Client: A tryptophan stands out among the aliphatic and acidic residues of this site. It belongs to a GGDEF domain-containing protein from Aliarcobacter, and I have a 67-residue minibinder against it.

Target sequence: MDYFKKVNDNFGHQIGDEVLIESAQVLSKNIRNVDILGRWGGEEFLVICPETKIEDAIKVASHINAAIKLHKFTTYPNTVTISLGVATFSKHIKNVDDIILNADKALYQAKEEGRDKVIAFYE

Starting binder: RRLRRVHGVVLTRRQALRILEHYLYPAAGSMPVLDDDGEVEFVPDPDAPPDAAERRRTEIPVLLLDL

Predicted complex (target, then binder):
């Protein structure tokens, strides 16, 4: 979430927790049946897109970015946006940590470029 | 034990990592399920396409997102 600290600071942790729960529900409803959703950190999520080309994964990322932004939260009155980093297997990938690192680099760049966007990692 | 599909479940970081590790080196046509203890297992996917093994290793994108 792009400004989750402000949600907690301005509305309290109970409303922040509701925003996280509703966001996870929106994500789960807007990914494919084969896609995997995990909570990666306190305000971070990971989606795994098995047997999917990077171009189609970018479409999934763009779809969930739009879905979160359009969602009317139950208690929180404002728009929520997310930033996403996309990465996939390449010849330099030796383990899971390398894919996660590349996605994290792309996510960092999405935030630096103004948030509310999808960045794909390219070699 | 009862096994359930992972669709609609928000997995833990550990469960997601286990699934990602499996897909880097998958058995063709398998899918993740959860047992009653929350442990990830892999079972045959009856809906797997005939070319599942040929597509492994090339296309496993991940989306890391931050609220």
């Amino acid at each position: 979430m792009d400004y989750f600290k402000k949600v907690n600071d301005n509305f309290g942790h109970q409303i922040g927790d509701e925003v996280l729960i509703e966001s996870a529900q929106v994500l789960s409803k807007n990914i494919r049946n084969v896609d995997i959703l995990g909570r990666w950190g306190g305000e971070e999520f990971l989606v795994i897109c098995p047997e999917t080309k990077i171009e189609d994964a970018i479409k999934v990322a763009s779809h969930i970015n739009a879905a979160i932004k359009l969602h009317k939260f139950t208690t929180y009155p404002n728009t929520v946006t997310i930033s996403l980093g996309v990465a996939t297997f390449s010849k330099h990938i030796k383990n899971v940590d390398d894919i996660i690192l590349n996605a994290d680099k792309a996510l960092y760049q999405a935030k630096e470029e103004g948030r509310d966007k999808v960045i794909a990692f390219y070699e | 034990r009862r096994l359930r599909r992972v669709h609609g479940v928000v997995l833990t970081r550990r469960q997601a990592l286990r699934i990602l590790e499996h897909y880097l080196y998958p058995a063709a046509g398998s899918m993740p399920v959860l047992d009653d203890d929350g442990e990830v297992e892999f079972v045959p996917d009856p809906d797997a396409p005939p070319d599942a093994a040929e597509r492994r290793r090339t296309e496993i994108p991940v989306l890391l997102l931050d609220l």

How do they fit together?

Consultant: All structures and binding effects here come from computational prediction, not from measurement. The binder's first helix lies against the target's Trp40, Ile48 and Val96. Near its C-terminus, a binder strand pairs with target strands on either side, through Phe45 and Val47 and through Gly85 and Ala87.

Client: What happens when the binder's Leu65 goes to Glu?

Consultant: That is expected to hurt. Leu65 packs against the target's Leu27, Phe45, Ile82 and Leu84, with a backbone hydrogen bond to Phe45. Glu loses this hold and only grazes the target, probably because a carboxylate is costly to bury among hydrophobic residues.

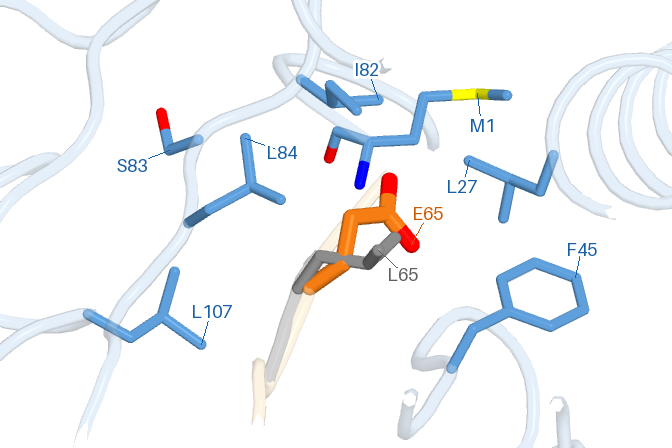
Leu65 to Glu near the target's Leu27, Phe45 and Ile82, with the old side chain gray, the new one orange and target residues blue. The close-ups each come from a single predicted structure, whose polar contacts are dashed; a bond that most other predictions lack is treated as absent in the text.

Client: And next door, Leu64 to Asn?

Consultant: The modelled interaction gets weaker. Asn keeps the backbone bond to the target's Gly85 and adds a hydrogen bond to Asp104, but gives up packing on Trp40, Leu46 and Leu107. The polar contact apparently cannot repay that loss.

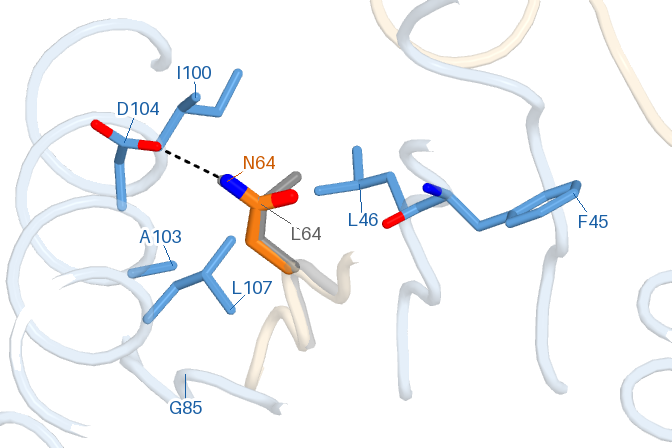
Leu64 to Asn, with the target's Leu46, Ala103, Asp104 and Leu107.

Client: What about Arg57 to Lys?

Consultant: No real change is expected. Both are positively charged, and both merely brush the target's Phe89. The starting design remains the running best.

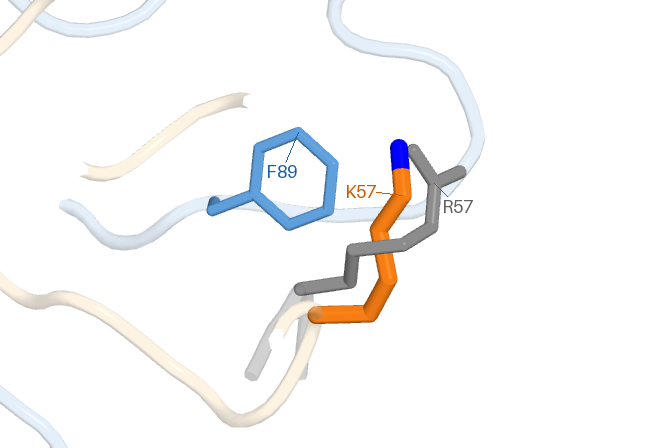
Arg57 to Lys beside the target's Phe89.

Client: Suppose we combine Tyr25 to Arg, Glu59 to Asp and Leu67 to Phe.

Consultant: This variant is expected to be a stronger binder, and becomes the running best. Phe67 keeps leucine's contacts and also reaches the target's Phe4, Leu20, Ser23, Ile68 and Val80. Arg25 has no lasting contact, while Asp59 retains the backbone bonds to the target's Glu51 and Thr52 with less packing. A better-filled pocket is a plausible reason, though no mutation is isolated.

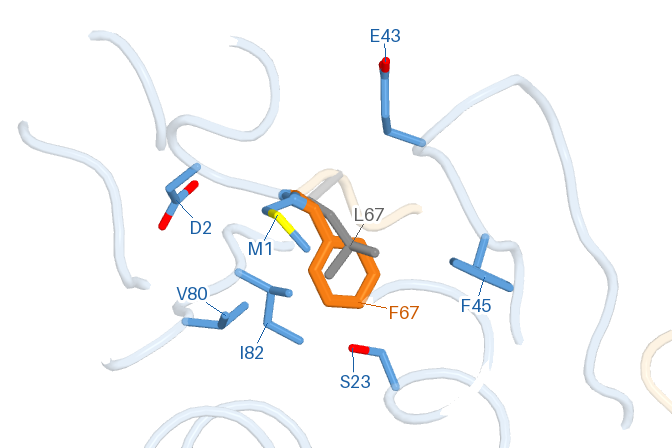
Leu67 to Phe among the target's Met1, Ser23, Phe45, Val80 and Ile82.

Client: From there, how do His7 to Lys, Pro61 to Leu and Phe67 to Gln fare?

Consultant: They are expected to hurt badly. Gln67 hydrogen-bonds to the target's Glu43 but abandons most of the ring's packing and backbone bonds. Lys7 loses the hydrogen bond to the target's Asn33, and Leu61 shifts from packing on Cys49 and Thr52 toward Ile54 and Val86. Any of these could contribute.

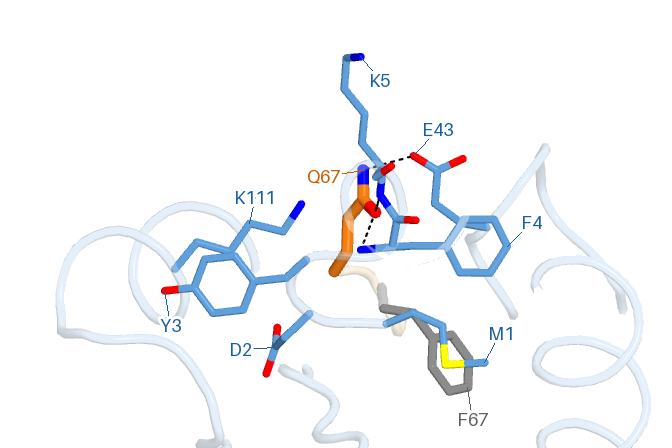
Phe67 to Gln, with the target's Met1, Phe4 and Glu43.

Client: And Tyr23 to Arg, Asp59 to Ser and Phe67 to Met?

Consultant: Expect a weaker binder. Met67 still touches the target's Phe45 and Ile82 but misses Leu20, Ile68 and Val80, suggesting it fills the pocket less well. Arg23 stays against the target's Pro50, and Ser59 keeps its backbone bonds but stops packing on Glu51. Their separate effects are unknown.

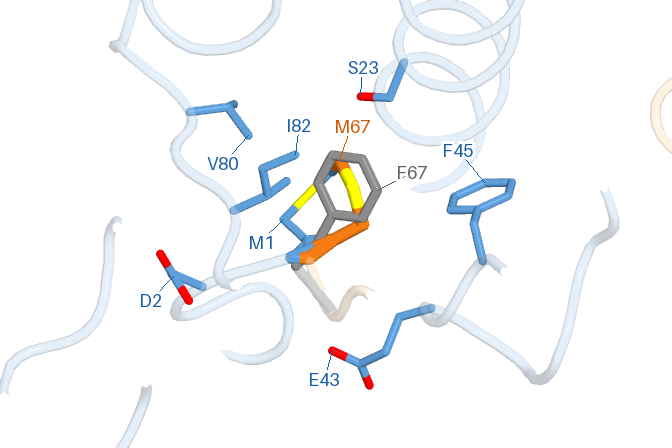
Phe67 to Met, with the target's Ser23, Phe45, Val80 and Ile82.

Client: What does Leu63 to His do?

Consultant: It is expected to hurt. His adds hydrogen bonds to the backbone of the target's Val47 and Ala57, but loses leucine's contact with Val60. A polar ring probably suits this nonpolar space, lined by Val47, Ala61 and Val86, less well.

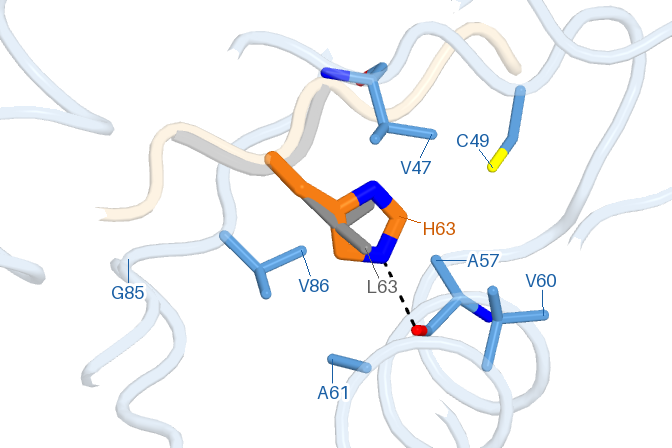
Leu63 to His among the target's Val47, Ala57, Val60 and Val86.

Client: Ile60 to Glu?

Consultant: The modelled interaction gets much weaker. Ile60 makes only glancing contacts, whereas Glu packs on the target's Pro50 and Phe89. Placing a charge against nonpolar rings may be the cost. The binder's Leu24 and Leu65 also lose their respective contacts with the target's Ile99 and Ile82.

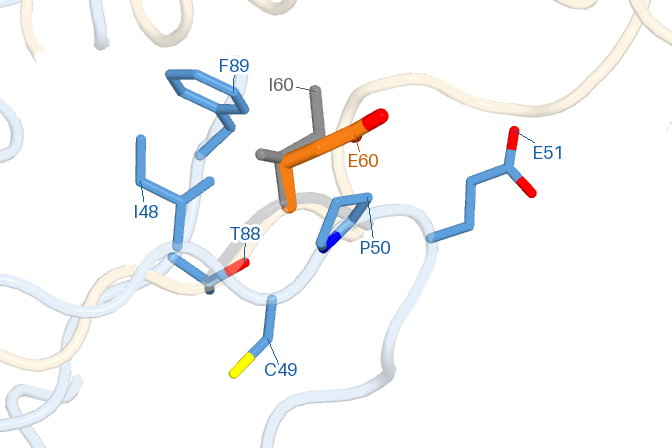
Ile60 to Glu near the target's Pro50, Glu51 and Phe89.

Client: How about Asp59 to Gly?

Consultant: Predicted binding is about the same, so Asp stays. Gly loses packing on the target's Glu51 but preserves the backbone bonds to Glu51 and Thr52, suggesting that this position works mainly through its backbone.

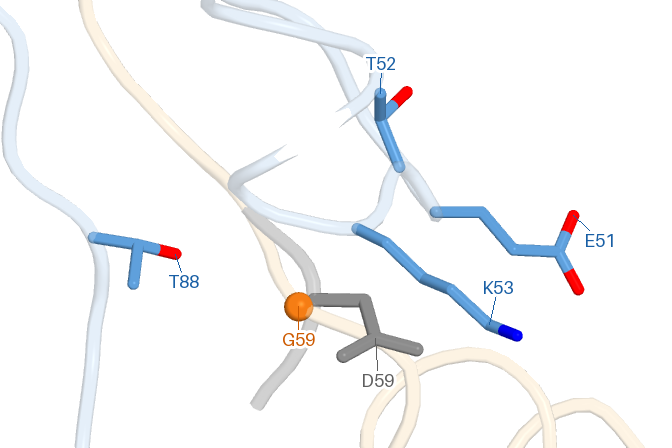
Asp59 to Gly beside the target's Glu51, Thr52 and Lys53.

Client: And Ala27 to Asn?

Consultant: It is expected to help, and joins the running best. Neither residue contacts the target consistently. Elsewhere the binder's Arg55 gains a salt bridge to the target's Glu51, so the effect may be indirect.

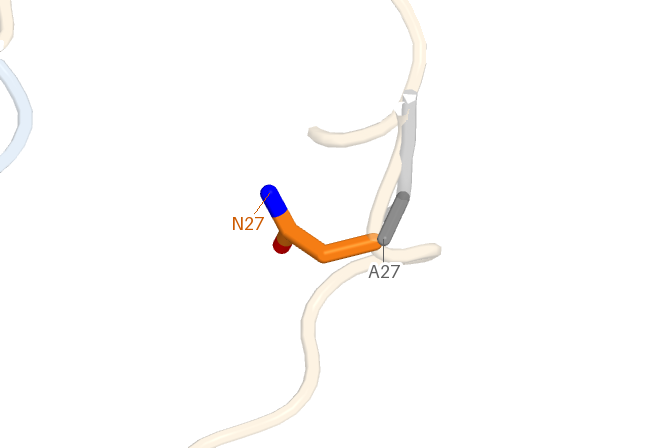
Ala27 to Asn, with no target residue close enough to draw.

Client: What of Ala16 to Leu, Glu21 to Pro and Leu65 to Tyr together?

Consultant: This variant is expected to be a weaker binder. Leu16 gains packing on the target's Gly38, Trp40 and Leu46, and Pro21 still touches Val96, though proline can strain a helix. Tyr65 loses leucine's pocket and its backbone bond to the target's Phe45. The ring may be too large, but the blame cannot be separated.

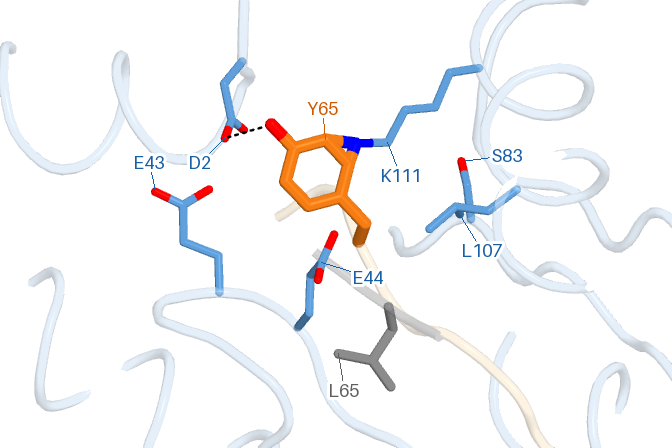
Leu65 to Tyr, with the old binder overlaid on the new pose, near the target's Glu43, Glu44, Ser83 and Leu107.

Client: Pro26 to Asn?

Consultant: The modelled interaction gets stronger, and this variant becomes the running best. Neither residue holds the target. The binder's Tyr23 gains packing on the target's Ile48 while other contacts lapse, so the contacts offer no clear explanation.

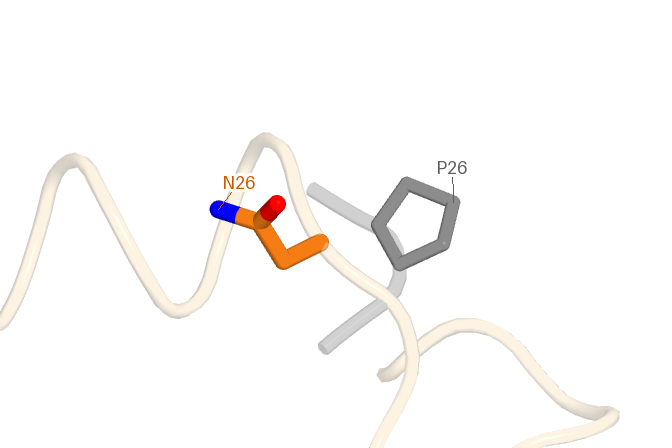
Pro26 to Asn, with no target residue within drawing range.

Client: What comes of Leu17 to Trp?

Consultant: It is expected to make little difference, and Leu stays. Both pack on the target's Trp40 and Val96, so the larger ring finds no new partner.

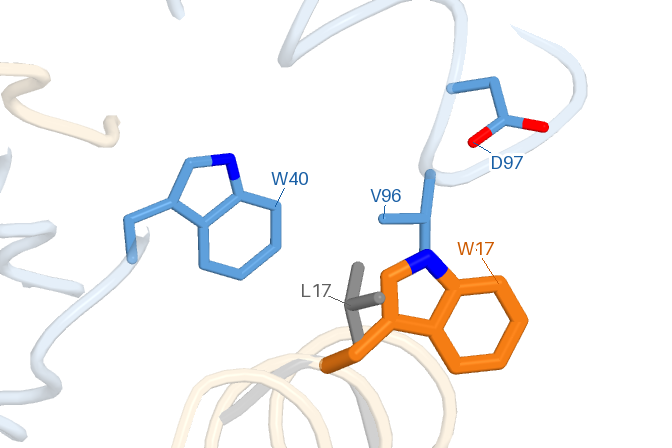
Leu17 to Trp beside the target's Trp40, Val96 and Asp97.

Client: And Leu63 to Pro?

Consultant: Expect a far weaker binder. Pro retains a backbone bond to the target's Val47 but no longer reaches Val60 or Ala61. It probably underfills the space, and its constrained backbone, lacking an amide hydrogen, suits a strand poorly.

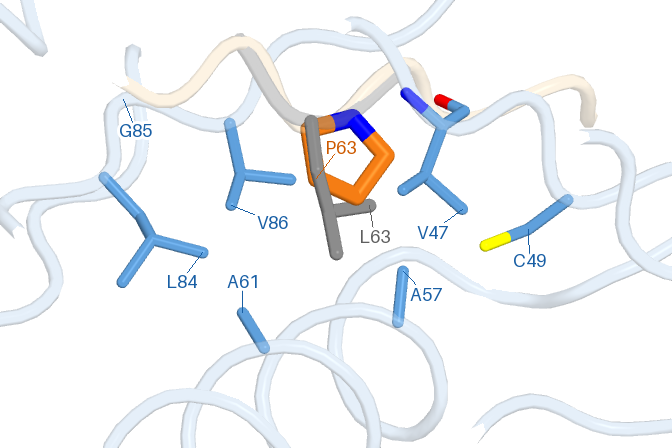
Leu63 to Pro among the target's Val47, Cys49, Ala61 and Val86.

Client: Gly8 to Ile?

Consultant: That is expected to hurt. Gly8 only skims the target's Ser28, and Ile makes no stable contact. The contacts say little here; perhaps the loop needs a backbone shape that glycine adopts more easily.

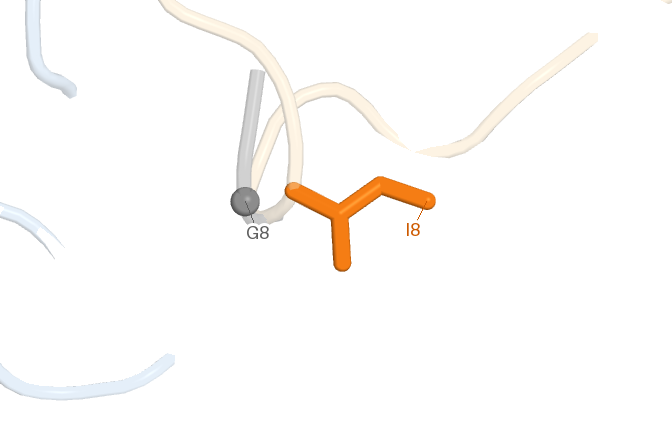
Gly8 to Ile, with no target residue near enough to show.

Client: What about Ala28 to Met, Asp59 to Glu and Phe67 to Tyr?

Consultant: The modelled interaction is essentially unchanged, so the running best stands. Tyr67 still packs on the target's Leu20, Val80 and Ile82 and adds a hydrogen bond to Ser23, but loses backbone bonds to Met1, Asp2 and Glu43. Met28 gains packing on the target's Glu51, while Glu59 trades its backbone bonds for a hydrogen bond to Ile54. Gains and losses may cancel.

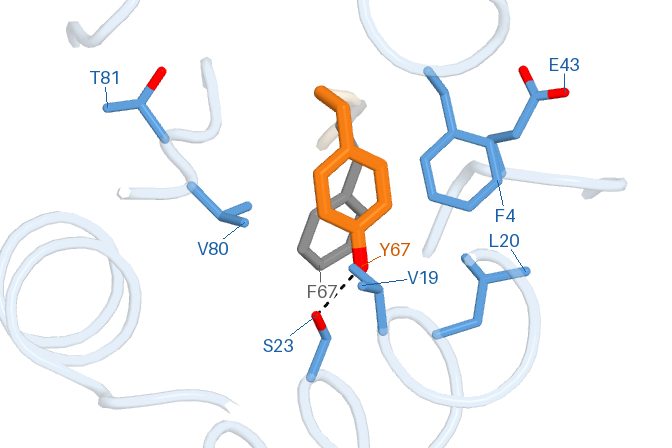
Phe67 to Tyr among the target's Phe4, Leu20, Ser23 and Val80.

Client: And Val10 to Thr, Leu11 to His and Val62 to Thr?

Consultant: Together they are expected to hurt severely. Thr10 and His11 add contacts around the target's Ile36 to Arg39, and Thr62 keeps valine's packing on Leu46 and Ile99, so the local contacts do not explain it. Each mutation makes a hydrophobic position more polar, and burying those groups may be costly.

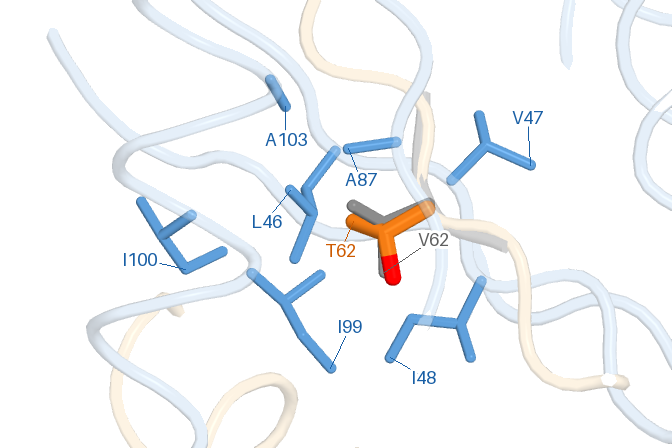
Val62 to Thr, with the target's Leu46, Ala87 and Ile99.

Client: Ile60 to Thr?

Consultant: The modelled interaction weakens. Like Glu, Thr packs on the target's Pro50 and Phe89, which Ile only grazes. Since an uncharged replacement also loses ground, polarity or the loss of isoleucine's shape may matter, beyond charge alone.

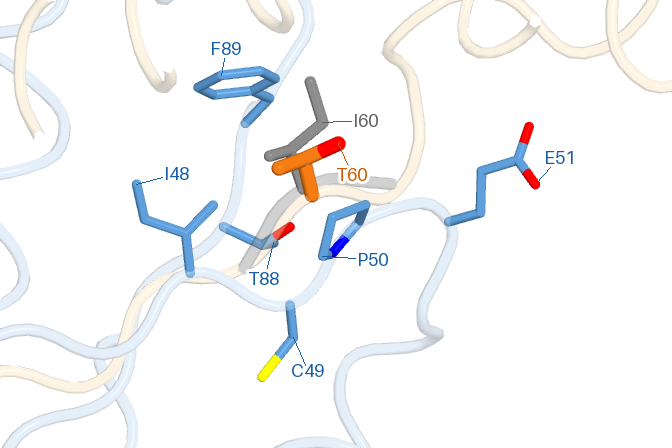
Ile60 to Thr near the target's Ile48, Pro50 and Phe89.

Client: What about Pro61 to Leu, Val62 to Ile and Leu64 to Ile?

Consultant: This variant is expected to be a much weaker binder. Leu61 stops packing on the target's Cys49, Ile62 reaches farther to Ile100 and Ala103, and Ile64 loses Trp40 and Asp104. The binder's Leu63 and Leu65 also shed contacts. All the replacements are hydrophobic, so shape seems to matter, though no single cause is isolated.

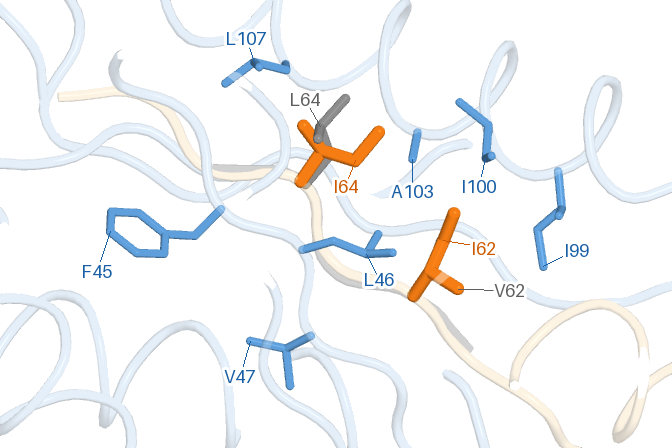
Leu64 to Ile and Val62 to Ile, with the target's Leu46, Ile99, Ile100 and Leu107.

Client: Which design comes out best overall?

Consultant: The one carrying Tyr25 to Arg, Pro26 to Asn, Ala27 to Asn, Glu59 to Asp and Leu67 to Phe. It is expected to be a far stronger binder than the start, and its interface is confidently predicted.

Final binder: RRLRRVHGVVLTRRQALRILEHYLRNNAGSMPVLDDDGEVEFVPDPDAPPDAAERRRTDIPVLLLDF

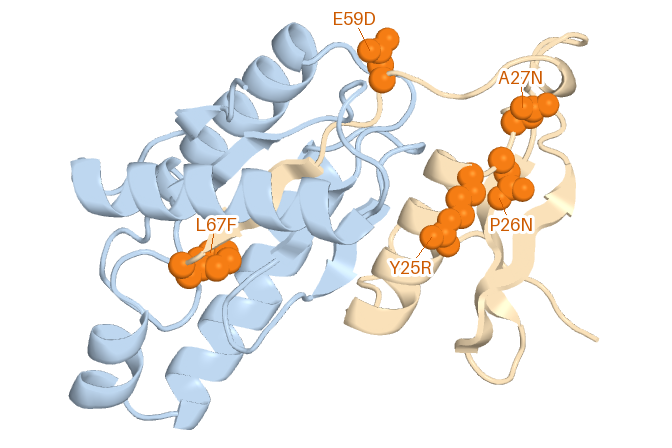
The whole final complex, with the target pale blue, the binder pale orange and side chains that differ from the start as orange spheres.

Client: So what does this target want from a binder?

Consultant: The predictions favor a closely fitted hydrophobic strand with its backbone pairing intact. That means Pro61 and Val62 followed by leucines: Leu63 against the target's Val47 and Val60, Leu64 against Trp40 and Leu46, and Leu65 against Leu27 and Phe45. At binder position 67 they favor an aromatic ring, preferably Phe, reaching the target's Leu20, Val80 and Ile82.

The binder's helix supplies further hydrophobic packing through Leu17, Leu20 and Leu24. Its Gly8 and Ile60 are worth keeping despite their light contacts, Asn is favored at 26 and 27, and position 59 tolerates losing its side chain. The predictions argue against polar or charged residues at 60 and along the strand, even when they add hydrogen bonds, against proline at 63, and against assuming that one hydrophobic shape can replace another.